User: How does this antibody Fv sit on its target, a helix-turn-helix domain-containing protein from Escherichia?

Target: MSDNNIIGIGEVARMFGVHRQTITKWLDSIPGFPQPFTPQVKGLHQKWYKHEITEYMERNKTRKSGRTTTDNI

Starting design: VH: EVKLLESGGGLVKPGGSLKLSCTASGITISGYWMSWVRQIPEKRLEWVASISTSGKTHYPDSVAGRFTISRDNVRNILYLQMSSLRSEDTALYYCARQGYEEYWGQGTLVTVSS VL: DIVMTQAAFSNPVTLGTSASISCRSTKSEGKYDFETEDYWYLQKPGQSPQLLIYQNSNRASGVPNRFSSSGSGTDFTLRISRVEAEDVGVYYCAQYDLAYQTFGGGTKLEIK

The predicted pose of the binder on its target:
Amino acid sequence: MSDNNIIGIGEVARMFGVHRQTITKWLDSIPGFPQPFTPQVKGLHQKWYKHEITEYMERNKTRKSGRTTTDNI
Amino acid sequence: EVKLLESGGGLVKPGGSLKLSCTASGITISGYWMSWVRQIPEKRLEWVASISTSGKTHYPDSVAGRFTISRDNVRNILYLQMSSLRSEDTALYYCARQGYEEYWGQGTLVTVSS
Amino acid sequence: DIVMTQAAFSNPVTLGTSASISCRSTKSEGKYDFETEDYWYLQKPGQSPQLLIYQNSNRASGVPNRFSSSGSGTDFTLRISRVEAEDVGVYYCAQYDLAYQTFGGGTKLEIK
Repeated sequence: MSDNNIIGIGEVARMFGVHRQTITKWLDSIPGFPQPFTPQVKGLHQKWYKHEITEYMERNKTRKSGRTTTDNI
Repeated sequence: EVKLLESGGGLVKPGGSLKLSCTASGITISGYWMSWVRQIPEKRLEWVASISTSGKTHYPDSVAGRFTISRDNVRNILYLQMSSLRSEDTALYYCARQGYEEYWGQGTLVTVSS
Repeated sequence: DIVMTQAAFSNPVTLGTSASISCRSTKSEGKYDFETEDYWYLQKPGQSPQLLIYQNSNRASGVPNRFSSSGSGTDFTLRISRVEAEDVGVYYCAQYDLAYQTFGGGTKLEIK
């Protein structure tokens, strides 16, 4: 159900709280930033599965909160 | 099992050129950031080039203008063209597929000596 | 330029005890949280580096849960609980500032 949620660069930018130009920059500046699944063809809008964006954001939360990698203490 | 195999290293005089290759087997390079990282034996690691999924290249100042990273996604090969080589470029050169699942090759030795 | 600082050696550790490896970066955070990411690598004798920790605090696949990292700002620590003989090697911290990667000098873990 939620796995079918497909979003464009505008919604990706809103989810990160940044301008769409920042997302364009990050695609080629951050190793491991979620890549659109759509082919890079002139005139084709970039599309993502929303869950890949949310999973990436969750993976990166812990540094800013001071959390550690250990789950069992 | 070797997933990334570097080749093309060797002895070259200062000012010379070499082209390194990195052949991927059992994994693909298409859709991944690829990089070259070098290491002087028993010393620190130094990143020297990366190429994004869309083909955008990045270099540190130490090699900018002298090294060119490129990729052939169909043949599953990453390249490093090195020119204007200096003695400081002597190192073991690793190929790596970057990201949260990383693979490194075994390295190819480049020696720049007069 | 970013400088990543690590001590060249840990204190030798007894098998089954804990070790900590510290790293300090001269880089403050970038404009956005996601532009600076920390990594930890292990290079065992005669081997290529292998990823331990990616994107600040996530263990790479197959890395035992006795490896963890913590830190904030410019200071990061790798903790190894219940050190085993196979943990011998050199531990490198690394930092991405956008696409620019910088490695620490490495800390050698030694067993008593």

Model: All structures and outcomes here are predicted, not measured. Numbering runs sequentially along each chain. Heavy CDR-H2 gathers around target Asp28, while light CDR-L3 lies against target Ser29 to Pro31. Light CDR-L1 covers target Trp26 and nearby hydrophobic residues, and other light residues meet the target's basic stretch from Arg59 to Lys64.

User: What does heavy S54D do?

Model: Heavy Ser54 hydrogen-bonds to target Asp28. The mutant ranks far worse than the parent sequence and has no reliable pose. Two neighboring carboxylates probably repel each other.

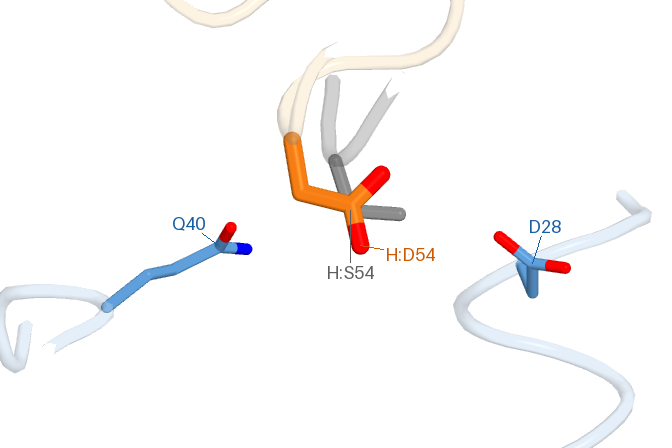
Heavy S54D near target Asp28 and Gln40, with the old side chain gray, the new one orange and target residues blue. The close-ups each come from a single predicted structure, whose polar contacts are dashed; only those that persist from model to model count as bonds in the text.

User: What about heavy S52Y and Y100H with light Q95W?

Model: Heavy Ser52 hydrogen-bonds to target Asp28, heavy Tyr100 rests against target Arg59, and light Gln95 grazes target Arg63. This mutant scores far below the parent sequence. The model cannot place it confidently. Larger rings may crowd the interface, but no single mutation can be blamed.

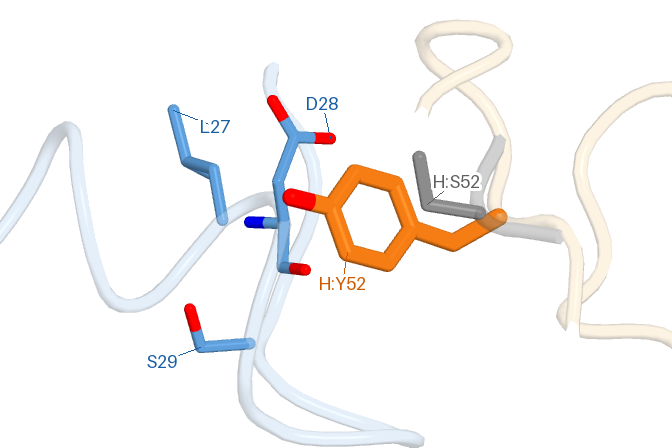
Heavy S52Y laid onto the earlier pose, beside target Leu27, Asp28 and Ser29.

User: And light L98Y?

Model: Light Leu98 nestles against target Lys25, Ser29 and Ile30. With tyrosine, the design is less likely to bind, by the model. Its pose is uncertain, though the ring may be too bulky here.

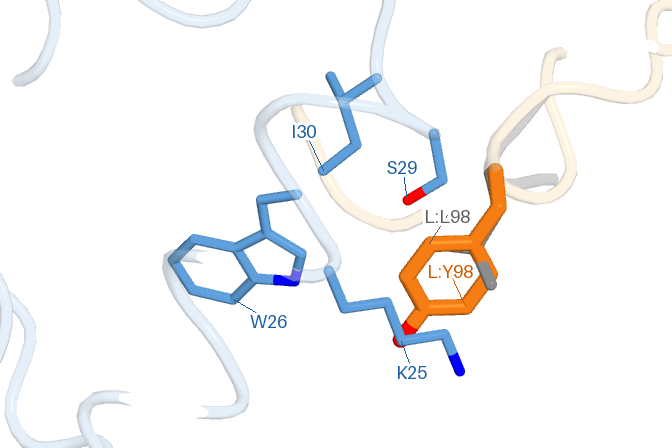
Light L98Y with target Lys25, Trp26, Ser29 and Ile30.

User: How does light A99D fare?

Model: Light Ala99 touches target Ser29, and their backbones share a hydrogen bond. The mutation is computed to be strongly unfavorable. No dependable pose emerges, but so close an approach probably leaves little room or water for a carboxylate.

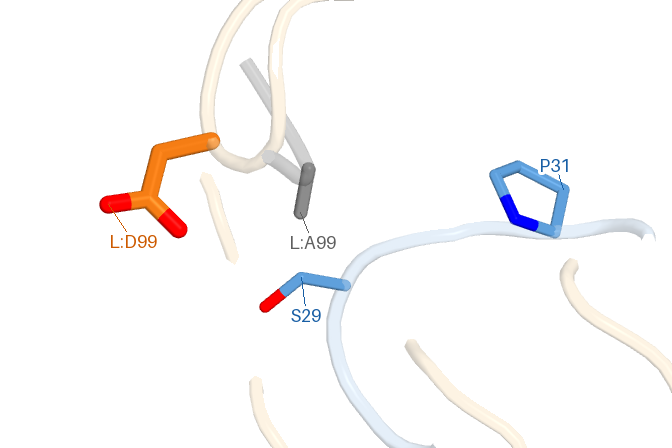
Light A99D beside target Ser29 and Pro31.

User: What happens with light F34I?

Model: Light Phe34 contacts target Phe16, Trp26, Tyr56, Met57 and Asn60. The mutant ranks better and becomes the parent sequence. Isoleucine keeps target Trp26 and Asn60 and reaches Ile30 and Phe33, while light Ser28 gains a backbone hydrogen bond to target Arg63. A compact, branched side chain seems to fit this hydrophobic patch more comfortably.

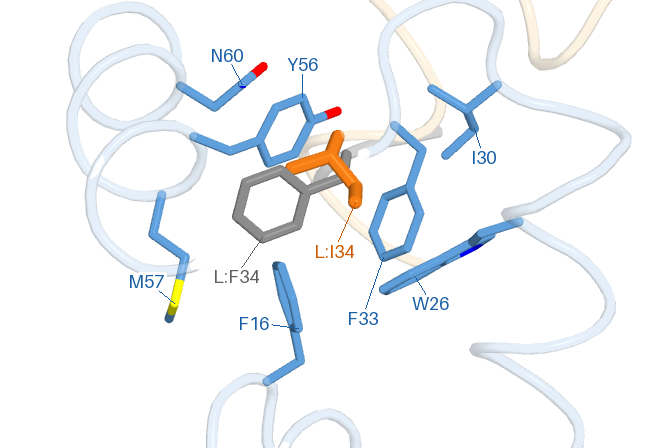
Light F34I among target Phe16, Trp26, Ile30, Phe33, Tyr56, Met57 and Asn60.

User: What about heavy Y100H with light Y54W and L98I?

Model: Heavy Tyr100 hydrogen-bonds to target Arg59, which light Tyr54 also touches, and light Leu98 meets target Lys25, Ser29 and Ile30. Together the mutations are predicted to destabilize the complex greatly. Without a trustworthy pose, disruption around target Arg59 cannot be separated from a poor fit at light 98.

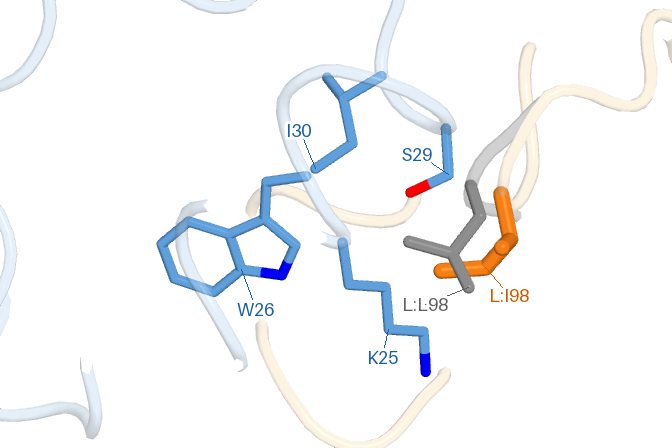
Light L98I with target Lys25, Trp26, Ser29 and Ile30.

User: And light I34P?

Model: Light Ile34 sits against target Trp26, Ile30, Phe33 and Asn60. Proline scores far below it, with no settled pose. Its ring constrains the backbone and removes an amide hydrogen, which may distort CDR-L1.

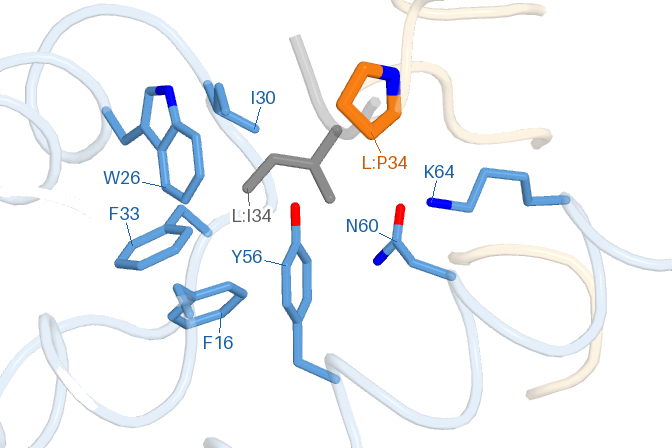
Light I34P near target Trp26, Ile30, Phe33 and Asn60.

User: What does light Y96D do?

Model: Light Tyr96 leans on target Pro31. By the model, the mutant is much less likely to bind. Its placement is unclear, but aromatic rings pair well with proline, and a small charged group probably cannot substitute.

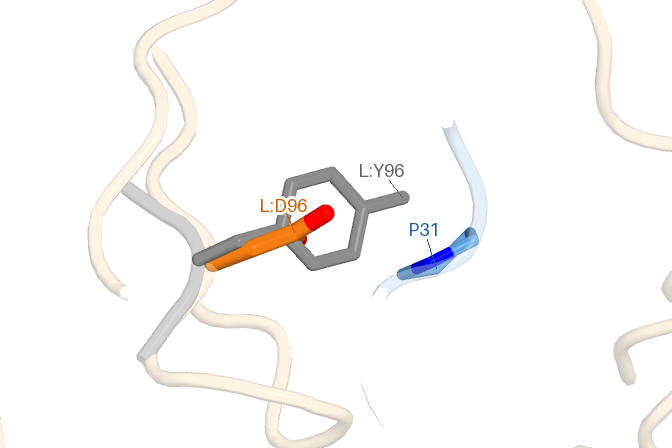
Light Y96D beside target Pro31.

User: How about heavy T53V?

Model: Heavy Thr53 touches and hydrogen-bonds to target Gln35. Valine is computed to be favorable and joins the parent sequence. It keeps the packing without the hydrogen bond, and light Asp38 loses its salt bridge to target Arg63. The hydroxyl seems dispensable, though the contacts do not explain the gain.

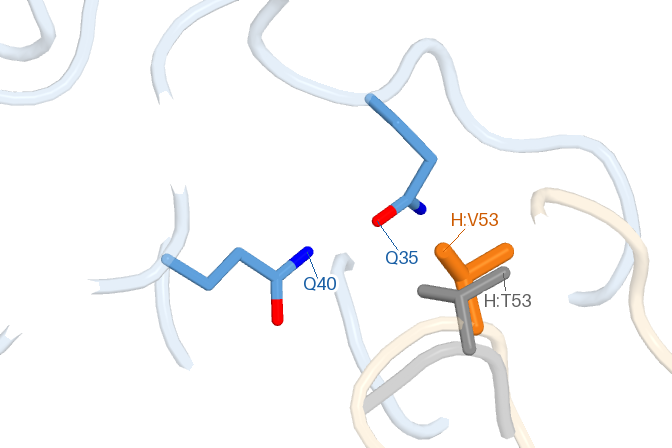
Heavy T53V near target Gln35 and Gln40.

User: What about heavy W33F with light D33N and T36L?

Model: Heavy Trp33 covers target Asp28, Ser29 and Pro31. Light Asp33 only brushes target Arg63, and light Thr36 has no consistent partner. The mutant scores above the parent sequence, so all three mutations carry forward.

In a shifted pose, heavy Phe33 adds target Ile30. Light Asn33 hydrogen-bonds to the backbone of target Ile73, which light Tyr32 now touches too. Light Leu36 skims target Arg63 and Arg67, and light Glu37 loses its hydrogen bond to target Tyr56. Engaging the target's tail may help, but credit belongs to the set.

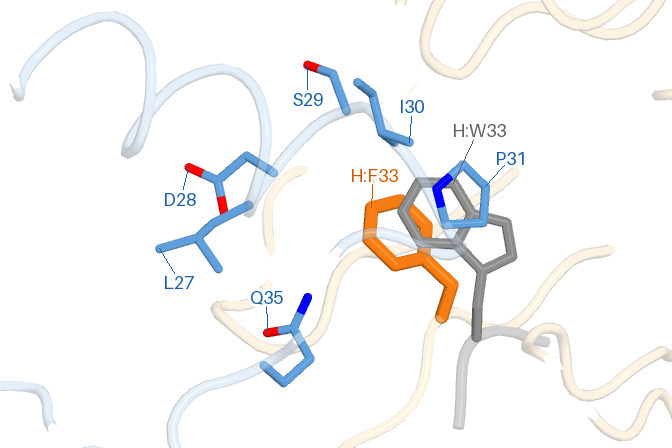
Heavy W33F with target Asp28, Ser29, Ile30 and Pro31.

User: And light Y32V, D38Y and L98N?

Model: Light Tyr32 contacts target Val18, Trp26 and Ile73, light Asp38 now forms a salt bridge with target Lys64, and light Leu98 meets target Ser29 and Ile30. The combination ranks far worse. As the pose moves, light Val32 and Tyr38 find no stable partners, light Asn98 makes only glancing contact, and heavy His58 loses its hydrogen bond to target Asp28. Contacts gained elsewhere apparently cannot offset the lost packing and charge pairing.

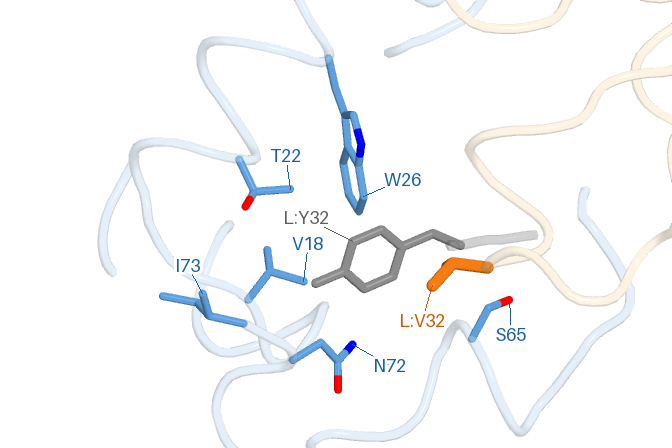
Light Y32V near target Val18, Trp26 and Ile73.

User: What happens with heavy S54R plus light Y32R and E35G?

Model: Heavy Ser54 hydrogen-bonds to target Asp28, and light Tyr32 touches target Val18, Trp26 and Ile73. Light Glu35 forms a salt bridge with target Lys25 and a hydrogen bond with Trp26. The mutant scores about level with the parent sequence, which stays.

The pose changes, and heavy Arg54 forms a salt bridge with target Asp28 and touches Gln40. Light Arg32 holds no lasting contact, and light Gly35 makes only faint ones. The new charge pair may compensate for those losses.

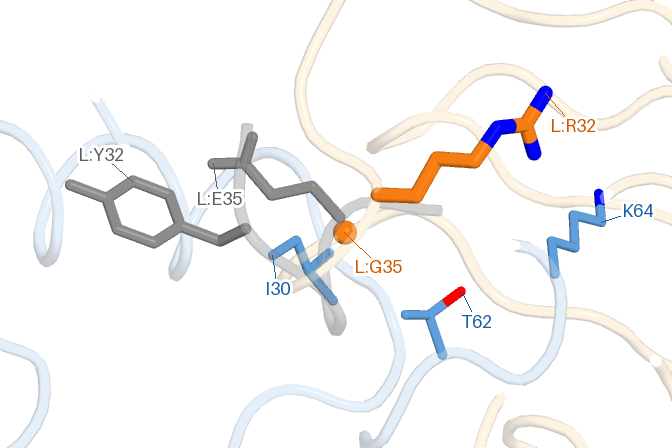
Light Y32R and E35G near target Ile30, Thr62 and Lys64, with the old binder laid onto the new pose.

User: What about light S28K?

Model: Light Ser28 just grazes target Arg67. The ranking is essentially unchanged, and the parent sequence stays. Lysine finds no regular partner, suggesting this position contributes little.

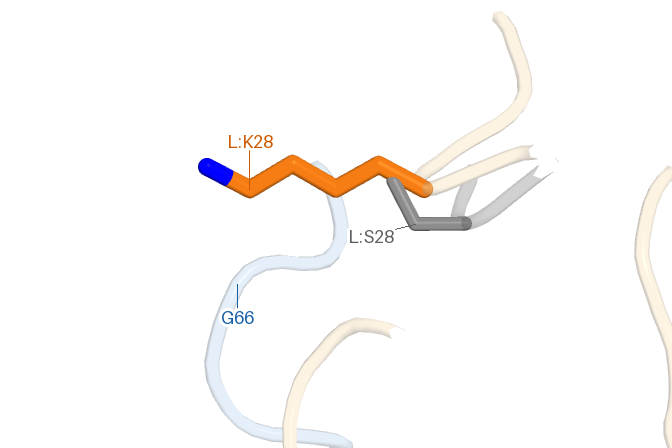
Light S28K near target Gly66.

User: And heavy Y100F with light N33G and Y54M?

Model: Heavy Tyr100 hydrogen-bonds to target Arg59 and the backbone of Gly32. Light Asn33 holds target Ile73, and light Tyr54 brushes target Arg59. A large destabilization of the complex is predicted. The pose shifts, and none of the new residues keeps a steady contact. Losing the tyrosine hydroxyl and asparagine amide could both matter, but neither is tested alone.

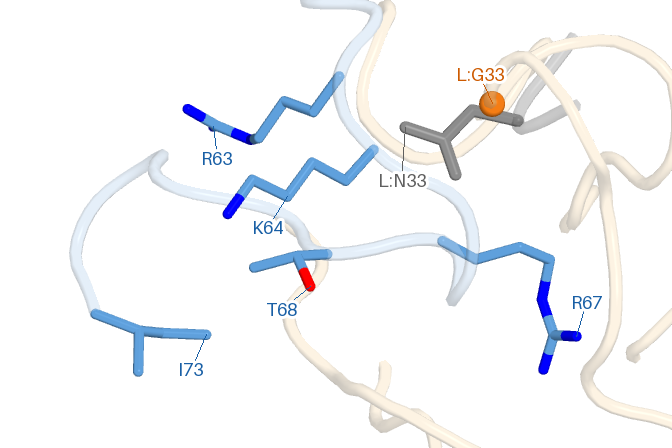
Light N33G near target Arg63, Lys64, Arg67, Thr68 and Ile73.

User: How does light Y32I fare?

Model: Light Tyr32 spans target Val18, Trp26 and Ile73. The mutant ranks worse than the parent sequence. Isoleucine makes no persistent contact, although light Glu37 regains its hydrogen bond to target Tyr56. Like valine, it probably lacks the ring's reach.

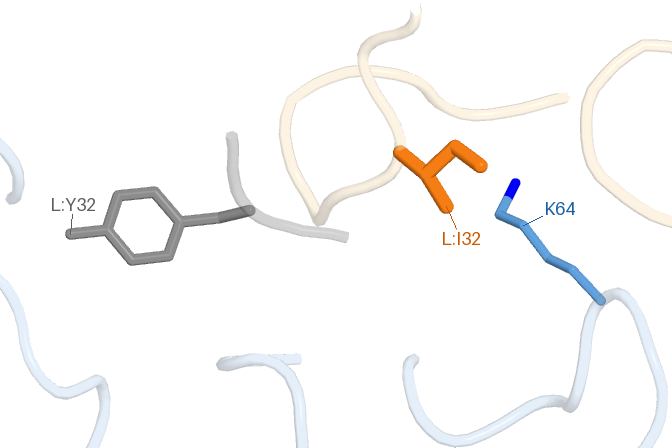
Light Y32I near target Lys64, with the old binder laid onto the new pose.

User: Which design comes out best, and what does this target want?

Model: The best carries heavy W33F and T53V with light D33N, F34I and T36L. It ranks far better than the start, and its predicted interface is moderately confident.

Final design: VH: EVKLLESGGGLVKPGGSLKLSCTASGITISGYFMSWVRQIPEKRLEWVASISVSGKTHYPDSVAGRFTISRDNVRNILYLQMSSLRSEDTALYYCARQGYEEYWGQGTLVTVSS VL: DIVMTQAAFSNPVTLGTSASISCRSTKSEGKYNIELEDYWYLQKPGQSPQLLIYQNSNRASGVPNRFSSSGSGTDFTLRISRVEAEDVGVYYCAQYDLAYQTFGGGTKLEIK

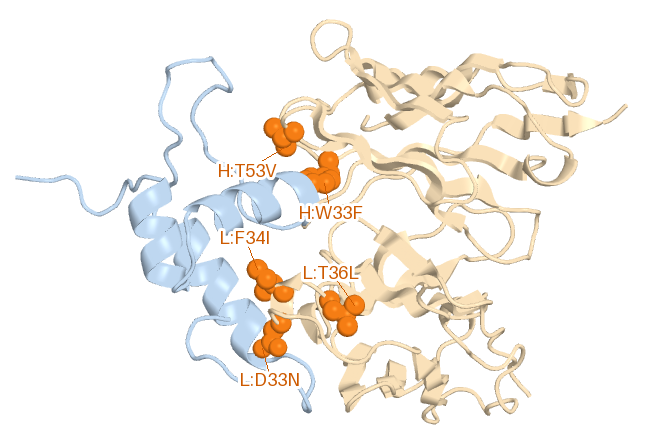
The final complex, with the target pale blue, the binder pale orange and side chains that differ from the start as orange spheres.

The predictions favor a branched hydrophobe at light 34 against target Trp26, Ile30 and Phe33, with tyrosine at light 32 alongside. Target Ser29 to Pro31 suits an aromatic at heavy 33 and light Tyr96, Leu98 and Ala99. Around target Asp28 they favor hydrogen-bond donors at heavy 52, 54 and 58, with valine at heavy 53 against target Gln35. The best design also pairs heavy Tyr100 with target Arg59, light Asn33 with target Ile73, and light Glu35 and Asp38 with target Lys25 and Lys64, though these positions change only in combinations.

The predictions argue against aspartate at heavy 54 or light 96 and 99, proline at light 34, tyrosine at light 98, and isoleucine at light 32.